The starting design is an 81-residue helical minibinder, modelled against a bacterial transcriptional regulator of the XRE family.

Target sequence: MFNIQLKEVHIGQEIDKRREELNMSKSEFGRLIGVPQQHVNRIFEKASIDTAKLIKISRVLDFNFFSLYCDIPNNVYAYMAAVALGDGNAMNNIGDAALASIIEQQKLKIEGMEESKTLLIDQINGLKDQISQLKSQLDDKNELINIYKQRVNQ

Starting binder sequence: SREAIYERVLAEFKELMKRHGKEVTPEIERGFRVLFDITKGGPMTAEQFEIVQELAGLIDPSVFQTMVSILKKAKAELKAQ

Co-folded model of the target and the binder:
Amino acid sequence: MFNIQLKEVHIGQEIDKRREELNMSKSEFGRLIGVPQQHVNRIFEKASIDTAKLIKISRVLDFNFFSLYCDIPNNVYAYMAAVALGDGNAMNNIGDAALASIIEQQKLKIEGMEESKTLLIDQINGLKDQISQLKSQLDDKNELINIYKQRVNQ
Amino acid sequence: SREAIYERVLAEFKELMKRHGKEVTPEIERGFRVLFDITKGGPMTAEQFEIVQELAGLIDPSVFQTMVSILKKAKAELKAQ
Repeated sequence: MFNIQLKEVHIGQEIDKRREELNMSKSEFGRLIGVPQQHVNRIFEKASIDTAKLIKISRVLDFNFFSLYCDIPNNVYAYMAAVALGDGNAMNNIGDAALASIIEQQKLKIEGMEESKTLLIDQINGLKDQISQLKSQLDDKNELINIYKQRVNQ
Repeated sequence: SREAIYERVLAEFKELMKRHGKEVTPEIERGFRVLFDITKGGPMTAEQFEIVQELAGLIDPSVFQTMVSILKKAKAELKAQ
């Protein structure tokens, strides 16, 4: 988790793409960020912009553009969604809830494996008893065959 | 009414996925339902978190963020009622 790979991003292109996804005109976008419409294309041409401007644009387009610069793990996206959609009380415990979920699932998996192991051991012991009984029956039958062989040679 | 809003935002999400060349599978729809359900408030359960984490792995991160935006709007709509 501490070895996050950084990615190259043409931020202007990504901003324009997000604007189009929202069906927001260049004029409206310019108005929201305080830039004349005729200068909006300059933003889309830039491979980088200052962080203060990127924060403002992120808010206007409801998209965290900083997330494009690295790979964000799935549990972090789940946490971010819970923060955005849940109530404020969930935030303080979401990390603990996520960890508790992982722990509980591993516990249930281990319990299932233990139950399966116990059942298999019981089956093995049952089969061992059957083998022992069959071996005894074979011994008895072999003794009878030997008795009959002795009687015939007589 | 809440279920009517769910059907509308699910349709909106399906259209978003279609624009990105993807189908909404039962697994993805399950995660979308969980996210809609937590807009009622209260803490997210461990099972719900796991389902949403699975969803995050099934769709593009930019689509995930747009999906959350759709649901934030729905939450605001439900609160106003």

Every structure and outcome here is a computational prediction, and none has been measured.

The binder's second helix rests L35, I38 and T39 on the target's L85, and its third lays F49, V52, Q53 and A56 along target residues from N74 to I94. Its fourth helix touches the target's Y77, A81 and L85 and makes polar contacts with target R18, E21, D62, N64 and S67. Each round makes substitutions in the parent, the best binder so far, and is compared with it.

What happens with A46→T + V52→I? The binder's A46 grazes the target's A97, and its V52 rests on target A78. The pair is predicted to be harmless, and the parent stays. Threonine only brushes the target's N93 and I94, while isoleucine keeps the contact with A78, so there seems to be room for slightly larger side chains but little to gain.

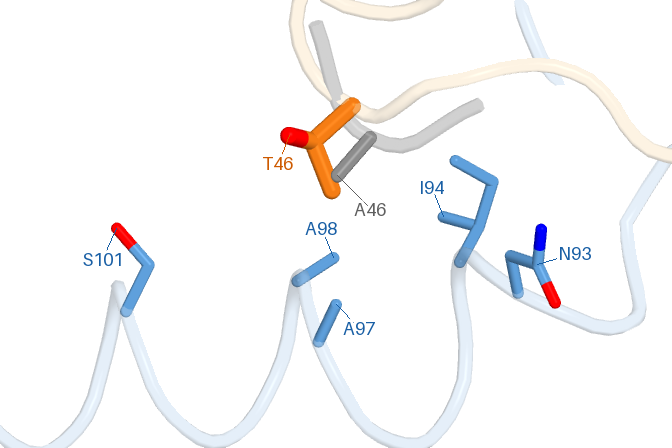
A46→T near the target's N93, I94 and A97, with the old side chain in gray, the new one in orange and target residues in blue. Each close-up shows one of several predicted models, with close polar atoms joined by dashes; the text follows the consensus of the predictions, so the two can differ.

How does the binder respond to L35→F + L71→D? Both leucines lie against the target's L85. The combination is predicted to be very harmful and is dropped. No reliable binding arrangement emerges, so there are no new contacts to inspect. A charge beside a hydrophobic patch could be costly, as could a bulky ring, and this round cannot separate them.

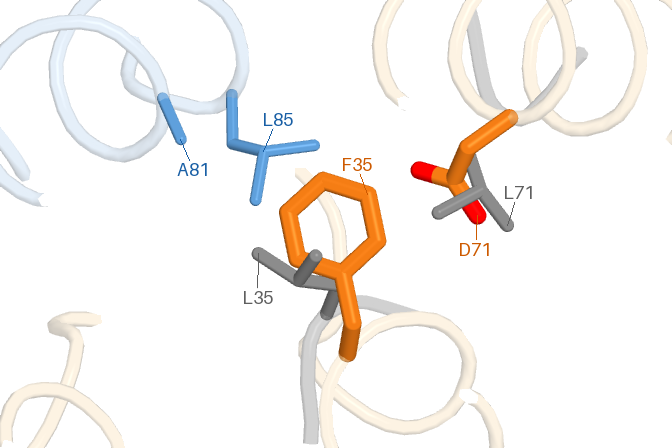
L35→F + L71→D, with the target's A81 and L85.

What comes of F49→W + K72→N? The binder's F49 nestles among the target's N75, A78, Y79, I94 and A98, while its K72 forms a salt bridge with target D62 and leans on L85. Together the substitutions are predicted to be harmless, leaving the parent in place. Tryptophan keeps A78, Y79 and I94 and reaches the target's M91, but asparagine gives up the salt bridge. Either both changes are mild or their effects cancel.

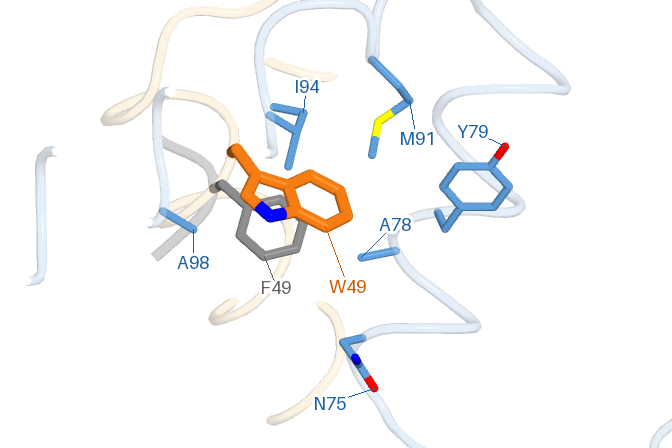
F49→W among the target's A78, Y79, M91 and I94.

Does P43→E make a difference? This binder loop proline only skims the target's A90. The change is predicted to be harmless and is not kept. Glutamate lies against the target's N93 and hydrogen-bonds to it, but such a bond at the rim may merely replace one with water.

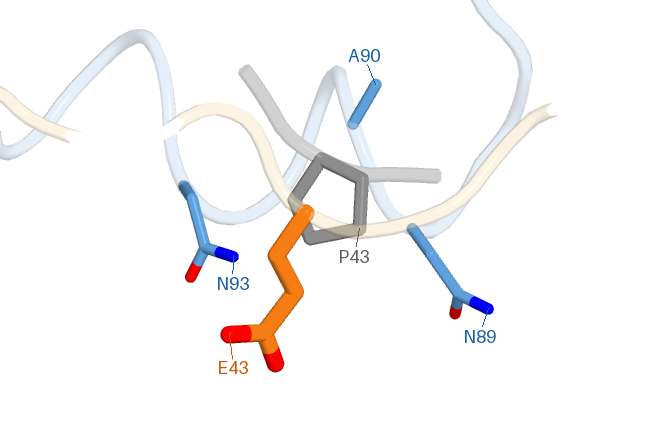
P43→E beside the target's N89, A90 and N93.

What about F64→L + Q65→R? The binder's F64 covers the target's Y77 and A81. Its Q65 touches target F63 and hydrogen-bonds to S67 and the backbone of N64. This pair is predicted to be harmful, so it is set aside. Leucine loses A81, and arginine trades glutamine's hydrogen bonds for a salt bridge and backbone bond with the target's D62, bringing its positive charge close to target R18. Thinner packing, charge repulsion and the lost bonds could all contribute.

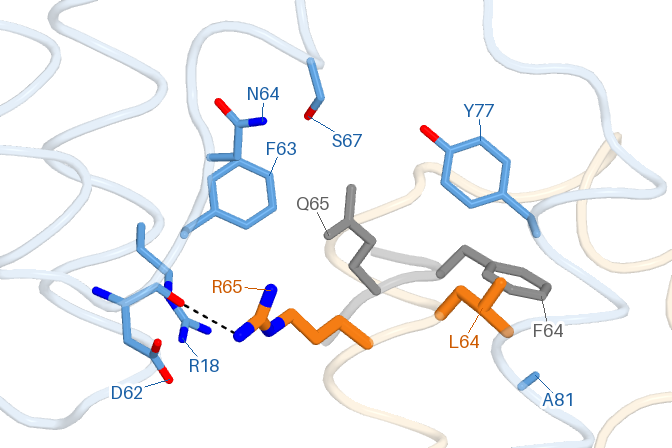
F64→L + Q65→R, with the target's R18, D62, S67, Y77 and A81.

How does A56→N fare? The binder's alanine sits against the target's N74. The substitution is predicted to be harmful, and the parent stands. Asparagine adds a hydrogen bond to the backbone of N74 and touches the target's Y77, but the binder's V68 slips off target A81. The larger side chain may nudge the surfaces out of register.

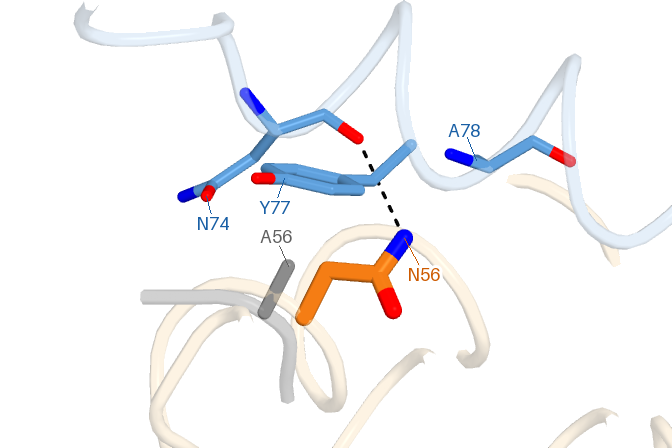
A56→N next to the target's N74, Y77 and A78.

And what of I38→F + A56→S? The binder's I38 contacts the target's A82 and L85, and A56 again starts against target N74. In combination they are predicted to be harmless, and neither is carried forward. Phenylalanine extends its reach to the target's G86, A90 and I94 with no net benefit. Serine makes a backbone hydrogen bond to N74 just as asparagine does, which hints that size is the difficulty at 56, although the accompanying substitution could mask a cost.

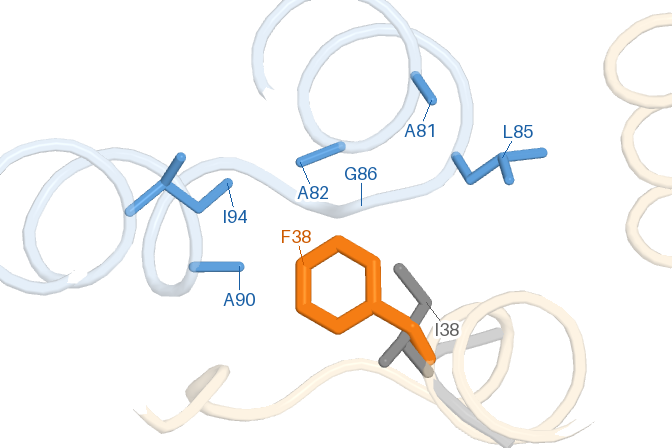
I38→F, with the target's A82, L85, G86, A90 and I94.

Where does F64→V + L71→M lead? The binder's F64 spans the target's Y77 and A81, and its L71 meets target L85. The result is predicted to be harmful, and the pair is discarded. Methionine still reaches L85, whereas valine loses A81 and hardly meets Y77. As with leucine at 64, removing the ring is a plausible cause, though it is not tested alone.

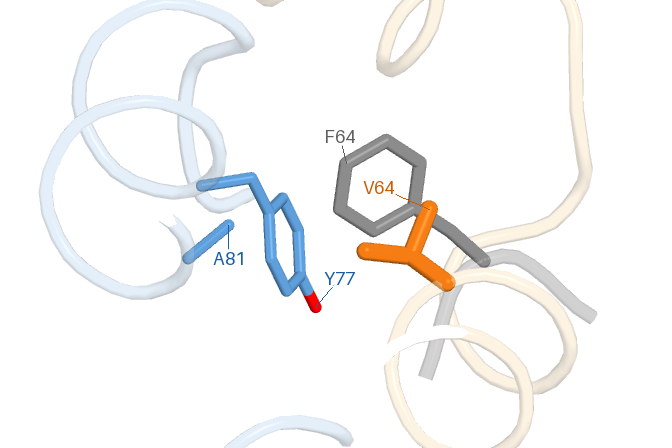
F64→V facing the target's Y77 and A81.

What does L71→G do? It removes a binder side chain that rests on the target's L85. The loss is predicted to be harmless, and the parent is retained. Glycine makes only a glancing contact, so this leucine appears dispensable, perhaps because other binder residues still surround L85. Merely losing it is thus unlikely to explain the outcome of L35→F + L71→D.

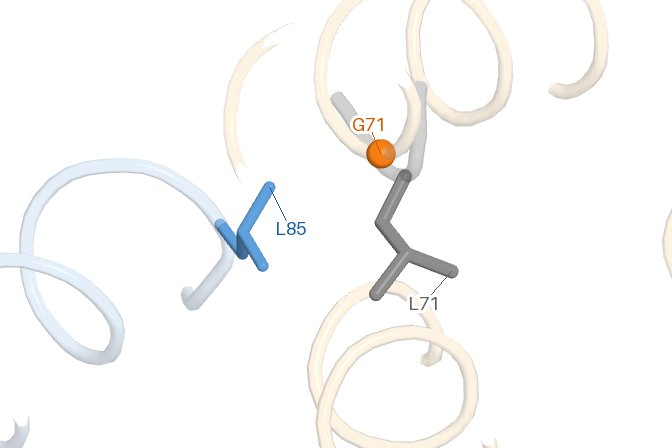
L71→G beside the target's L85.

What follows from E47→Y + Q65→N? The binder's E47 has no lasting contact with the target, while Q65 touches target F63 and bonds to N64 and S67. These substitutions are predicted to be harmful and go no further. Tyrosine finds no steady partner either. Asparagine keeps F63 but loses the hydrogen bonds, and the binder's K72 loses its salt bridge. Suspicion falls on the shorter reach at 65, though an indirect effect of tyrosine remains possible.

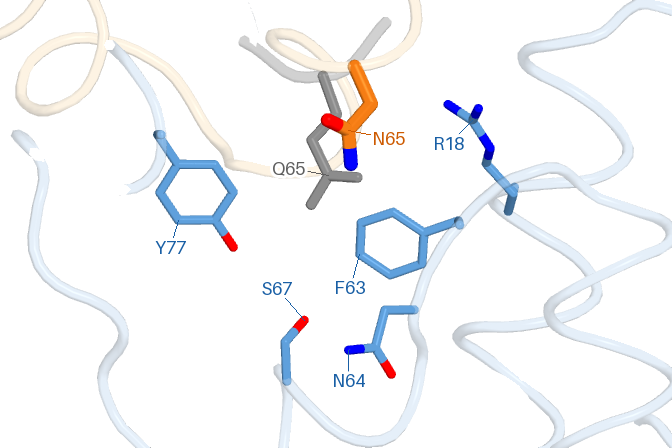
Q65→N, with the target's F63, N64 and S67.

Does F49→Y shift the balance? The binder's phenylalanine sits among the target's N75, A78, Y79, I94 and A98. Adding a hydroxyl is predicted to be harmless, so the parent is unchanged. Tyrosine bonds to the backbone of N75 and keeps A78 and I94, but lets go of Y79 and A98. Taken with the tryptophan variant, this suggests a site that accepts various aromatic rings.

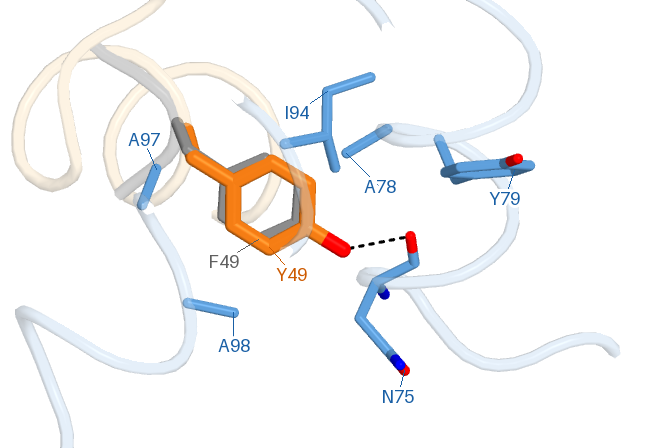
F49→Y among the target's N75, A78, Y79 and I94.

What is the effect of M44→L + Q65→L? The binder's M44 lightly touches the target's A82, A90 and A97, and Q65 makes its bonds to target N64 and S67. The two together are predicted to be harmful and are left behind. L44 settles on the target's A90 and I94, with a backbone hydrogen bond to A90. L65 touches target F63 and Y77, but its side chain cannot hydrogen-bond. Loss of glutamine's bonds is common to all three replacements at 65, making it a likely cause, although each comes with another substitution.

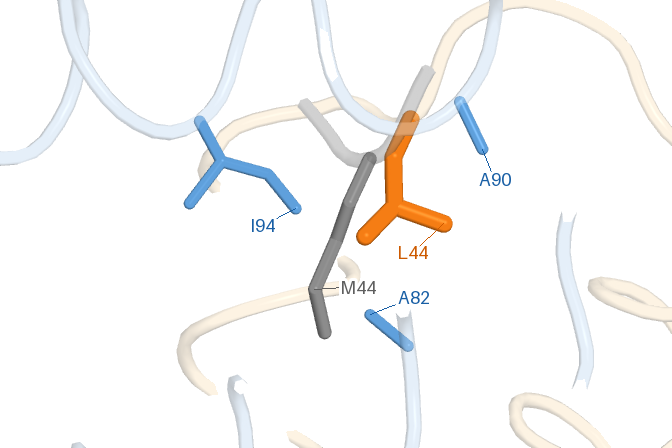
M44→L, with the target's A82, A90 and I94.

How does V52→W turn out? The binder's valine lies against the target's A78. On its own, this substitution is predicted to be severely harmful, and it is rejected. The binder no longer adopts a dependable position on the target. Since isoleucine is tolerated here, the likely reason is that a large, rigid double ring cannot fit between the closely spaced helices.

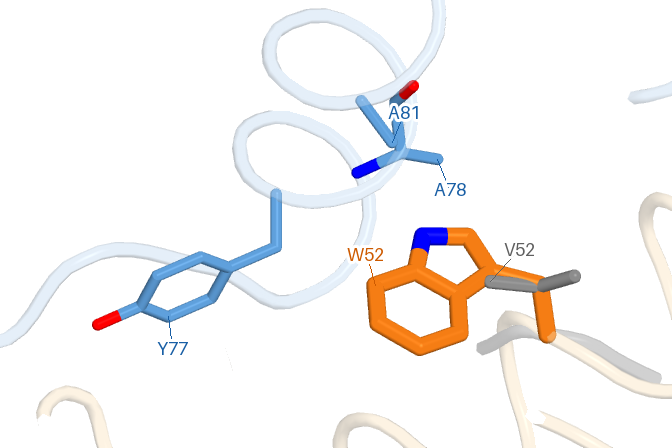
V52→W, with the target's Y77, A78 and A81.

Does anything change with E50→N? The binder's glutamate just reaches the target's S101 and Q105. The swap is predicted to be harmless and is not adopted. Asparagine hydrogen-bonds to both, while the binder's K72 loses its salt bridge to target D62. The changes may offset each other, or these polar contacts may simply count for little.

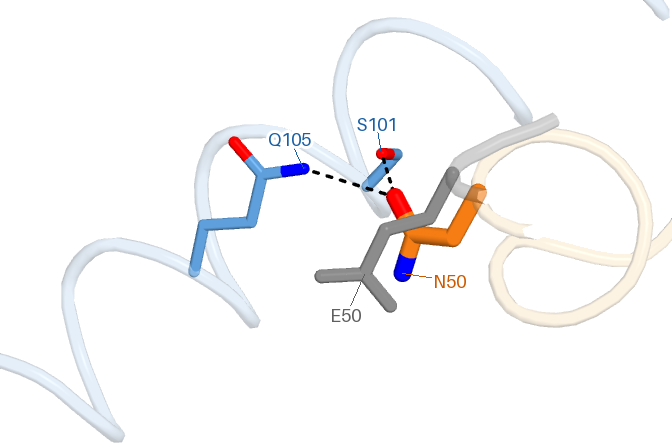
E50→N near the target's S101 and Q105.

What does G57→S bring? The binder's glycine makes faint contact with the target's N74. Serine here is predicted to be harmless, and the parent holds. It touches N74 just as faintly, probably because this position lies at the edge of the interface.

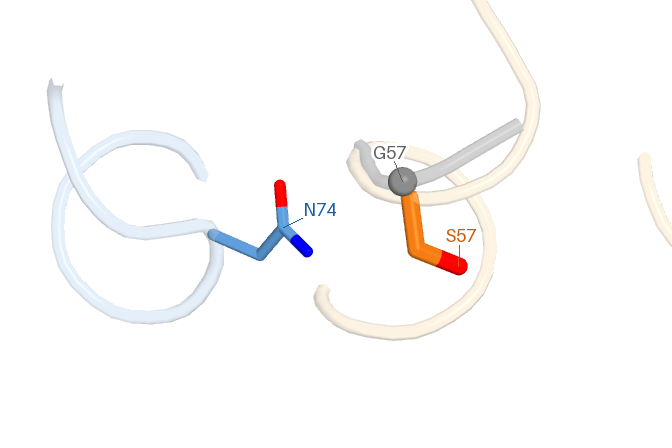
G57→S near the target's N74.

What happens with T66→N? The binder's threonine hydrogen-bonds to the target's R18 and E21. This substitution is predicted to be very helpful, and the design carrying it becomes the parent. Asparagine keeps the bond to R18 but not to E21, and the binder's Q65 now nestles against target N64. The amide may suit R18 better, but the contacts do not explain so large a gain, since the E21 bond also disappears in earlier rounds without benefit.

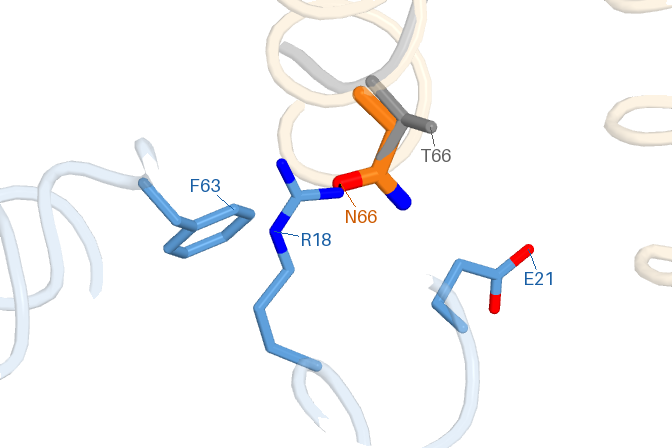
T66→N, with the target's R18, E21 and F63.

How does this parent take S62→V + F64→Y? The binder's S62 touches the target's F63, and its F64 lies across target Y77 and A81. The pair is predicted to be helpful, and both are kept. Valine offers F63 a more hydrophobic partner. Tyrosine preserves the ring contacts that leucine and valine erode at 64, and adds a hydrogen bond to the backbone of Y77. Either substitution, or both, could account for the gain.

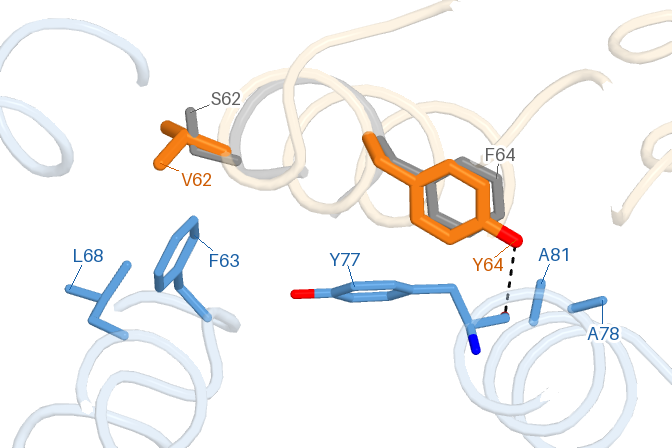
S62→V + F64→Y, with the target's F63, Y77 and A81.

The best design overall carries S62→V + F64→Y + T66→N, all in the fourth helix. It is predicted to be far better than the starting binder, with a confidently modelled interface.

Final binder sequence: SREAIYERVLAEFKELMKRHGKEVTPEIERGFRVLFDITKGGPMTAEQFEIVQELAGLIDPVVYQNMVSILKKAKAELKAQ

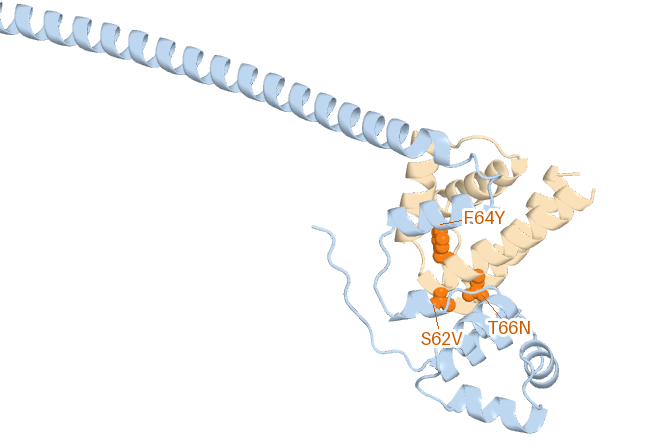
The whole final complex, with the target in pale blue, the binder in pale orange and the side chains that differ from the start as orange spheres.

For this target, the predictions favor a close hydrophobic fit along the helix bearing Y77, A78, A81 and L85. That means an aromatic ring at binder position 49, a modest branched side chain at 52, a small one at 56, and a ring at 64, with tyrosine in the best design. The binder's L35, I38 and T39 cover the target's L85, while L71 appears optional.

Around the target's R18, F63, N64 and S67, the predictions favor neutral amides: asparagine at binder position 66, which has the clearest support, and glutamine at 65. Valine at 62 is favored in company with tyrosine at 64.

They argue against tryptophan at 52, asparagine at 56 and the pairing of phenylalanine at 35 with aspartate at 71. Less firmly, they discourage shrinking 64 or replacing the glutamine at 65. Extra hydrogen bonds at the rim, from binder positions 43 or 50, bring no predicted gain in binding.